Scientist: The target is a bacterial Pleckstrin homology domain-containing protein from Bacillota: MGRKVLFTEEALILKLTGALSLFALKKEIRIPYKAIEDAFVGYFKAPMWMLKMPGTAIPLLNIYEGTFRYRKEWYFLSYEHKVPLVNLELDGSQKYKHIIFEMQNPQEILDELSKRL

The starting antibody Fv, with heavy chain (HC) and light chain (LC) each numbered sequentially, is: VH: DVQLQESGPSLVKPSQTLSLTCSVTGDSKSASRISWIRKFPGNRLEYMGFVTYSGLRQYNPSLKSRISITRDTSKNQYYLDLNSVTTEDTATYYCANSGFDYWGQGTLVTVSA VL: DIVLTQSPATLSVTPGNSVSLSCRASQSVSNSLHWYQQKSHESPRLLIKYASKLESGIPSRFSGSGSGTDFTLSINSVETEDFGMYFCQQKLQEPTTFGGGTKLEIK

All structures and binding changes here are computational predictions, not observations.

What happens with HC Y53V and LC Y50L together?

Colleague: That mutant ranks far worse, so the starting design remains the template. Originally HC Tyr53 rests against target Glu73, and LC Tyr50 against target Ser114 and Leu117. The smaller side chains may not cover those surfaces, but the mutant has no reliable predicted placement, and neither replacement can be blamed individually.

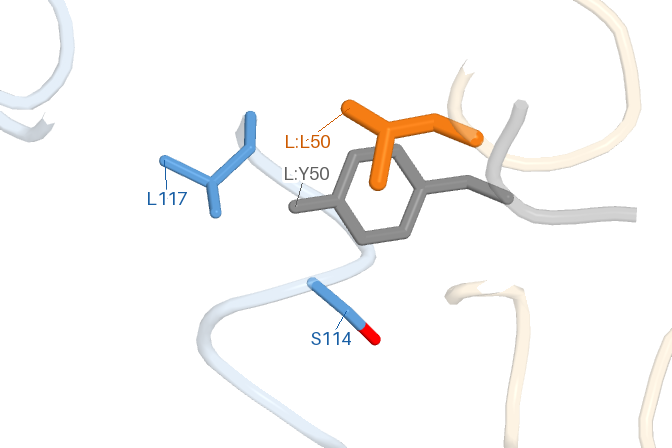
LC Y50L near target Ser114 and Leu117, with the old side chain gray, the new one orange and target residues blue. The close-ups each come from a single predicted structure, whose polar contacts are dashed; the text follows the consensus of the predictions, so the two can differ.

Scientist: How about HC R33S with HC L56A?

Colleague: Predicted affinity decreases sharply, and both are dropped. HC Arg33 forms salt bridges with target Asp38 and Glu89, while HC Leu56 nestles among target Phe44, Pro47, Tyr70 and Tyr75. The mutant gives up both charge and hydrophobic bulk, either of which could matter, and the model cannot settle on how it sits.

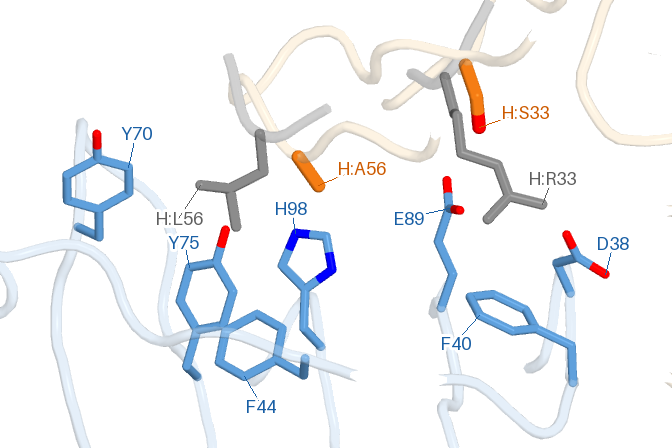
HC R33S and L56A overlaid on the template's pose, near target Asp38, Phe44, Tyr70, Tyr75 and Glu89.

Scientist: And HC L56I with LC N31Y?

Colleague: This pair is predicted to bind better and becomes the template. HC Ile56 keeps leucine's hydrophobic partners. LC Asn31 only grazes the target, whereas Tyr31 lies against target Ser114 and Lys115 and makes a backbone hydrogen bond to Ser114. LC Ser30 also gains a hydrogen bond to that serine. The visible gains are in the LC, but the replacements share the credit.

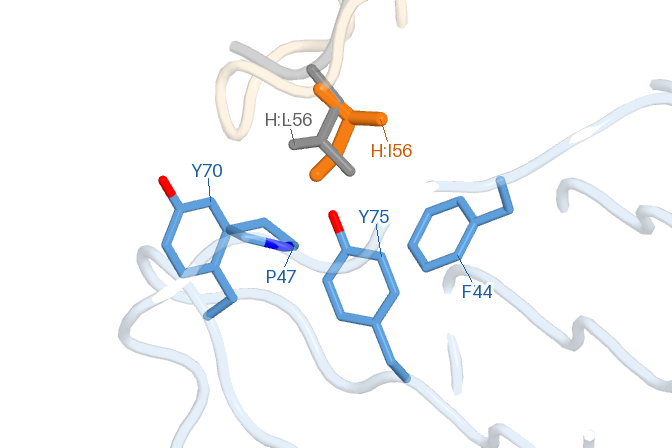
HC L56I among target Phe44, Pro47, Tyr70 and Tyr75.

Scientist: What does HC S32N do?

Colleague: It ranks about the same, and the template keeps serine. HC Ser32 hydrogen-bonds to target Glu89, while asparagine finds no lasting partner. That bond apparently contributes little.

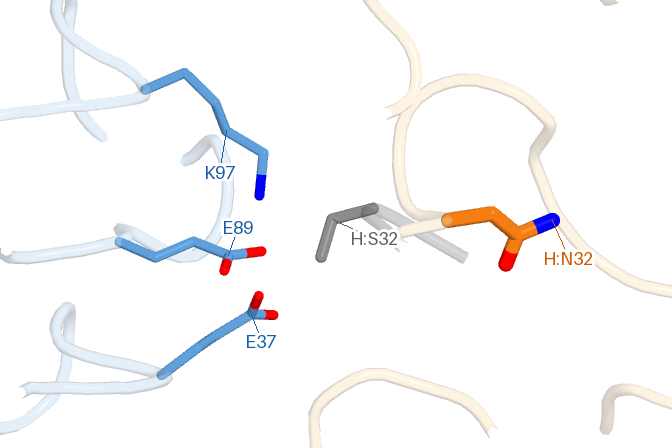
HC S32N near target Glu37, Glu89 and Lys97.

Scientist: What about HC F50P?

Colleague: The mutant is expected to be a weaker binder, so phenylalanine stays. Neither residue touches the target consistently, yet hydrogen bonds disappear from HC Ser32 to target Glu89, HC Ser54 to target Glu73, and HC Gln58 to the backbone of target Tyr43. Proline restricts the backbone and lacks an amide hydrogen, so it may distort the adjoining CDR-H2 loop.

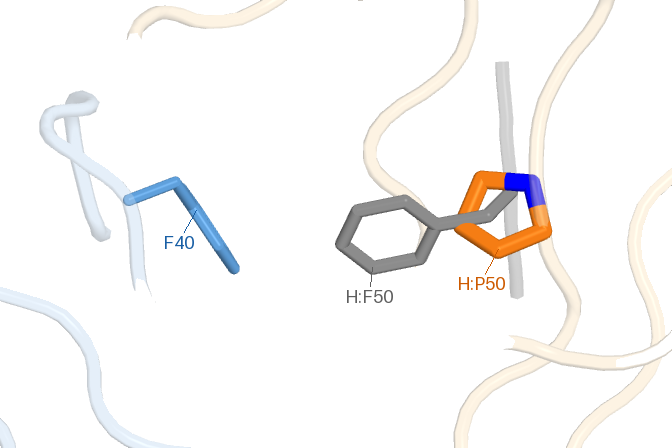
HC F50P near target Phe40.

Scientist: How does LC E94M fare?

Colleague: Predicted affinity increases, and methionine joins the template. Both residues lie against target Phe40 and form a backbone-to-backbone hydrogen bond with target Val41. An uncharged, greasy side chain probably suits the aromatic ring better than a carboxylate, which is costly to shield from water. HC Thr52 also picks up contact with target His98.

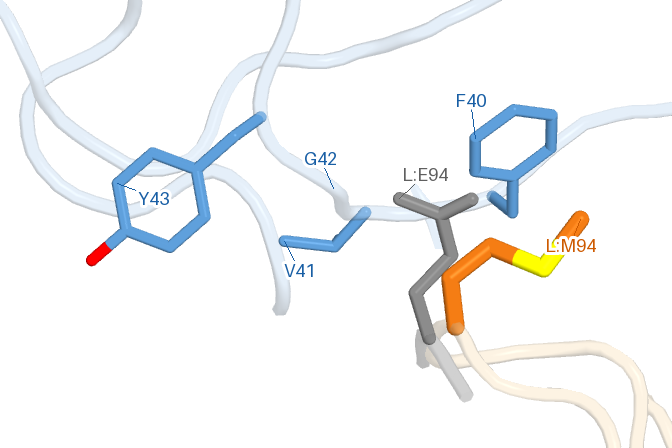
LC E94M beside target Phe40, Val41, Gly42 and Tyr43.

Scientist: Suppose we combine HC S30A and HC S32K?

Colleague: Predicted binding is essentially unchanged, and neither is kept. HC position 30 has no persistent target contact as serine or alanine. In this template HC Ser32 hydrogen-bonds to target Lys97, and the lysine replacing it simply leans against that residue.

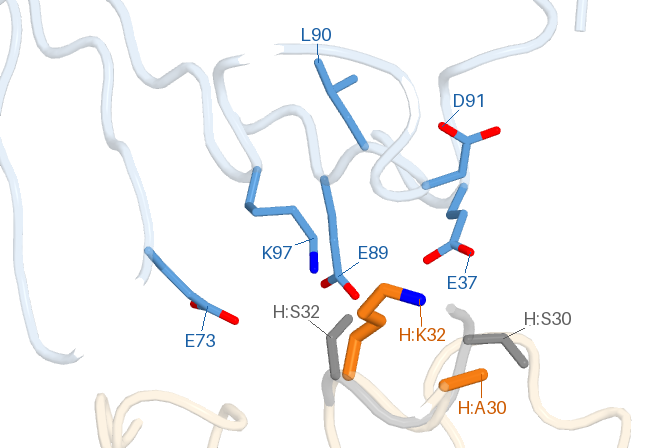
HC S30A and S32K near target Glu37, Glu73, Glu89 and Lys97.

Scientist: And HC S32N on the present template?

Colleague: Again it ranks about level, so serine stays. Asparagine trades the hydrogen bond to target Lys97 for simple contact. This position seems tolerant of different polar side chains.

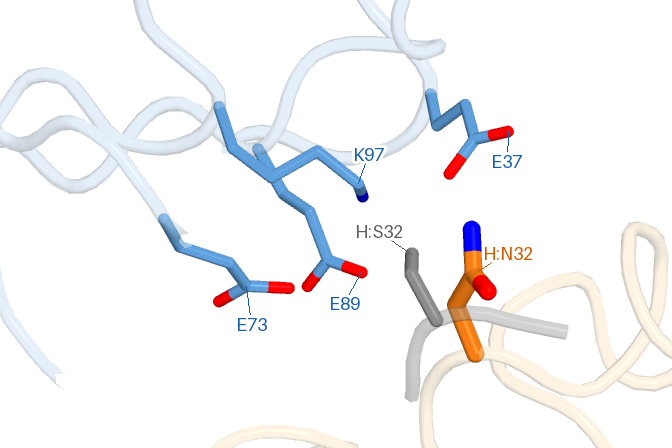
HC S32N near target Glu37, Glu73, Glu89 and Lys97.

Scientist: What comes of HC F50D?

Colleague: By the model it is about as likely to bind, and the template stands. HC Phe50 now touches target Phe40, which aspartate does not. The salt bridge from HC Arg33 to target Asp38 also goes, as does the hydrogen bond from HC Gln58 to target Tyr43. The contacts don't explain why this costs so little, but the result suggests proline's problem is more than the missing ring.

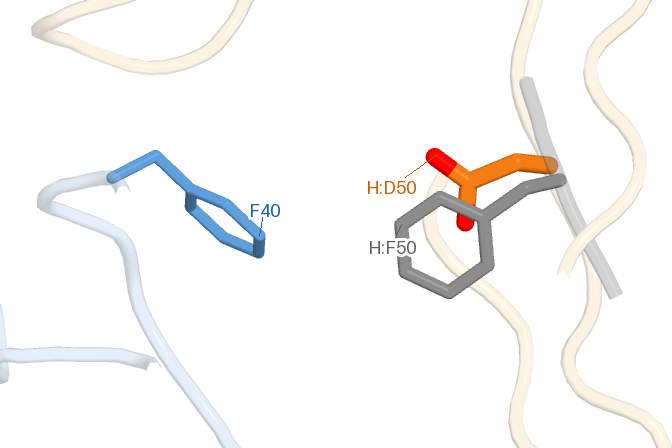
HC F50D near target Phe40.

Scientist: What about LC S30E?

Colleague: It is predicted to bind far worse and is set aside. LC Ser30 sits against a target helix, hydrogen-bonding to the Asp111 backbone and to Ser114. Glutamate loses those bonds and, despite a salt bridge with target Lys115, brings its negative charge close to Asp111. Both repulsion and crowding may contribute.

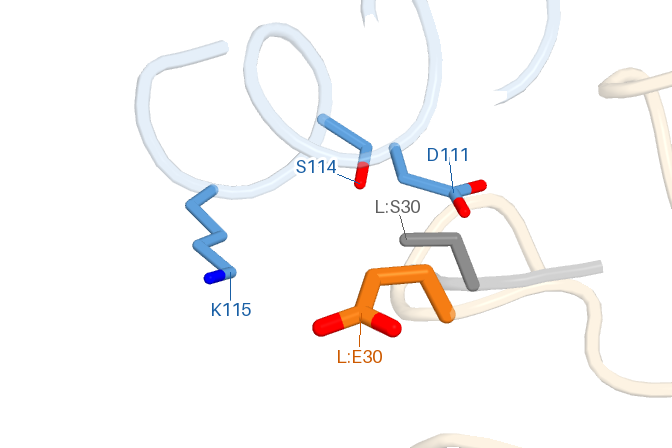
LC S30E beside target Asp111, Ser114 and Lys115.

Scientist: And the uncharged LC S30N?

Colleague: That also ranks far worse, leaving serine in place. Asparagine touches target Asp111 without serine's hydrogen bonds, and neighboring LC Tyr31 loses its backbone bond and packing with target Ser114. Since a neutral residue suffers too, limited room looks like the shared explanation.

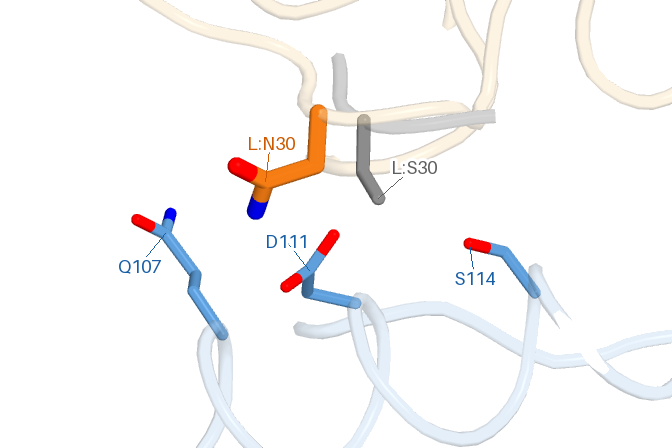
LC S30N near target Gln107, Asp111 and Ser114.

Scientist: What does HC Y53R give?

Colleague: A mutant less likely to bind, by the model, so tyrosine is retained. The ring rests on target Glu73, while arginine hardly reaches it and forms no salt bridge. Across the interface, LC Tyr31 loses its backbone bond to target Ser114, and LC Ser30 switches from the backbone of target Asp111 to its side chain. An opposite charge nearby seems no substitute for the ring's fit.

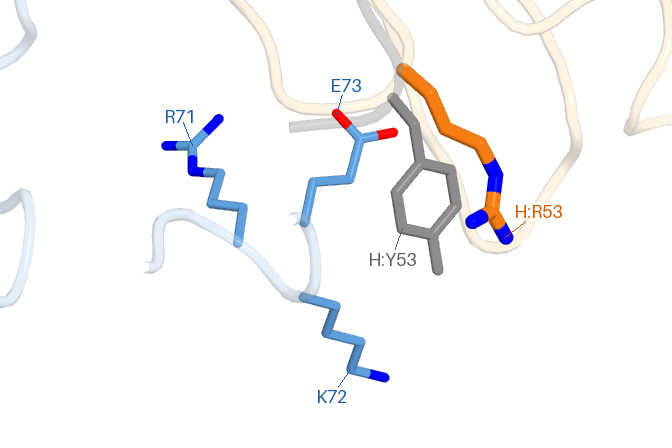
HC Y53R near target Arg71, Lys72 and Glu73.

Scientist: How about LC Y50F?

Colleague: Predicted affinity decreases, and the template keeps tyrosine. Phenylalanine still meets target Ser114 and Leu117, but LC Tyr31 loses its hold on Ser114, and LC Ser30 again shifts to the side chain of target Asp111. The tyrosine hydroxyl may help position the neighboring loop, though it shows no hydrogen bond to the target itself.

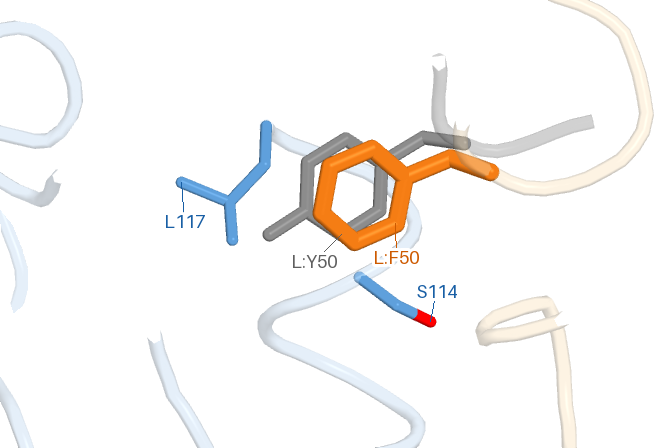
LC Y50F beside target Ser114 and Leu117.

Scientist: What happens with LC Y31T?

Colleague: It ranks worse and is not carried forward. Threonine hydrogen-bonds to the backbone and side chain of target Ser114, but lacks tyrosine's packing on Ser114 and Lys115. Covering this helix with a broad ring appears to be worth more than those polar contacts.

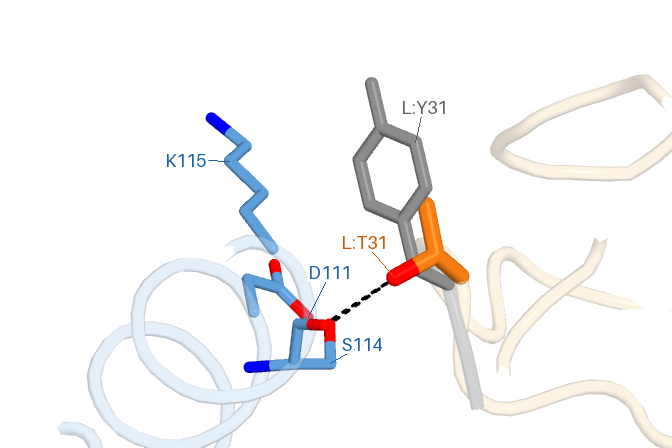
LC Y31T near target Asp111, Ser114 and Lys115.

Scientist: And LC L92T?

Colleague: This mutant is expected to be a stronger binder and takes over as the template. LC Leu92 leans on target Gln107 and Leu110. Threonine gives up that packing but hydrogen-bonds to Gln107, while preserving the backbone pairing with target Val41. A small hydroxyl-bearing side chain probably complements the glutamine amide better.

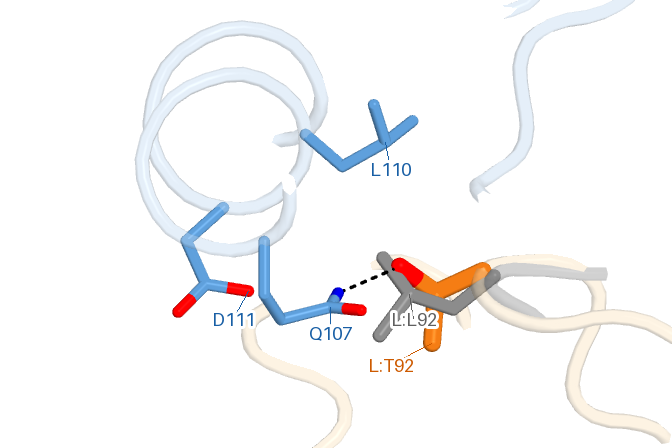
LC L92T near target Gln107, Leu110 and Asp111.

Scientist: What about LC Y50D?

Colleague: The model predicts worse binding, so tyrosine remains. Its contacts with target Ser114 and Leu117 vanish, aspartate makes no stable ones, and the antibody sits differently on the target. A short, charged side chain is probably a poor partner for leucine, although the changed pose makes a local explanation uncertain.

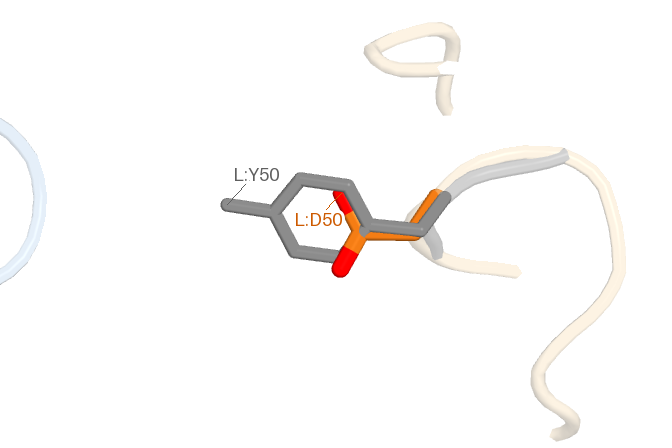
LC Y50D with the template overlaid on the mutant's pose, and no target residue near enough to draw.

Scientist: How does LC S30G do?

Colleague: It ranks better and becomes the template. Glycine loses serine's side-chain contacts but hydrogen-bonds to target Asp111 through its own backbone, and LC Ser28 gains a bond to Asp111 too. That comes despite HC Ser32 losing its bond to target Lys97 and LC Tyr50 its contact with target Ser114. Removing the side chain may let the loop settle against the helix, consistent with the results for the bulkier glutamate and asparagine.

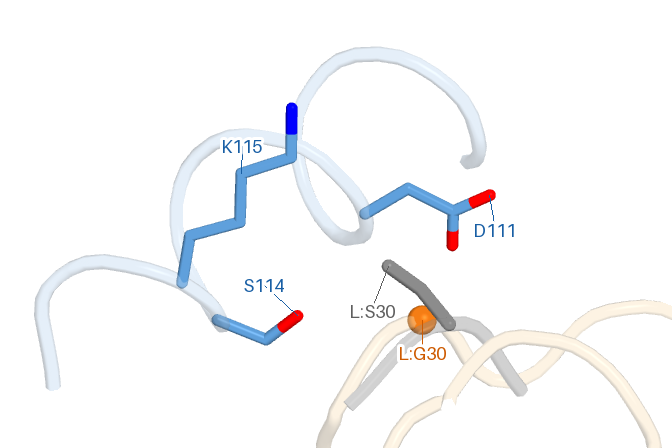
LC S30G beside target Asp111, Ser114 and Lys115.

Scientist: Which design is best overall?

Colleague: This one, carrying HC L56I and LC S30G, N31Y, L92T and E94M. It ranks far better than the start, and its predicted interface is confident. Its sequence is: VH: DVQLQESGPSLVKPSQTLSLTCSVTGDSKSASRISWIRKFPGNRLEYMGFVTYSGIRQYNPSLKSRISITRDTSKNQYYLDLNSVTTEDTATYYCANSGFDYWGQGTLVTVSA VL: DIVLTQSPATLSVTPGNSVSLSCRASQSVGYSLHWYQQKSHESPRLLIKYASKLESGIPSRFSGSGSGTDFTLSINSVETEDFGMYFCQQKTQMPTTFGGGTKLEIK

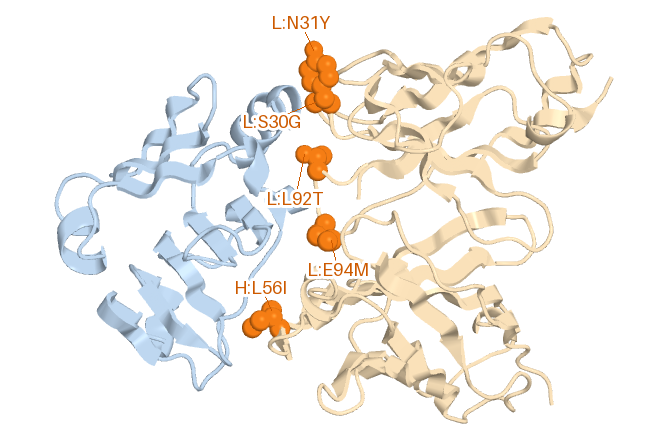
The final complex, with the target pale blue, the binder pale orange and side chains that differ from the start as orange spheres.

Scientist: So what does this target want from a binder?

Colleague: Along its strands, the predictions favor backbone pairing from LC positions 92 and 94 to target Val41, with threonine at 92 bonding to the nearby helix's Gln107 and hydrophobic methionine at 94 against target Phe40. Positive HC Arg33 and LC Lys91 meet target Asp38, with Arg33 also reaching Glu89. HC Ile56 fills the patch of target Phe44, Pro47, Tyr70 and Tyr75, flanked by hydrogen bonds from HC Ser54 and Gln58. These HC and lysine contacts describe the modelled interface, but none is tested alone.

At the target's C-terminal helix, the predictions favor glycine at LC 30 beside Asp111, tyrosine at LC 31 over Ser114 and Lys115, and tyrosine at LC 50 against Leu117, which LC Lys53 also holds. Tyrosine is preferred at HC 53 as well, while HC 32 tolerates change.

They argue against larger or acidic side chains at LC 30, proline at HC 50, replacing those tyrosines, and shrinking HC 33 and 56 together. A new salt bridge or hydrogen bond is not enough if the side chain fits the surface poorly.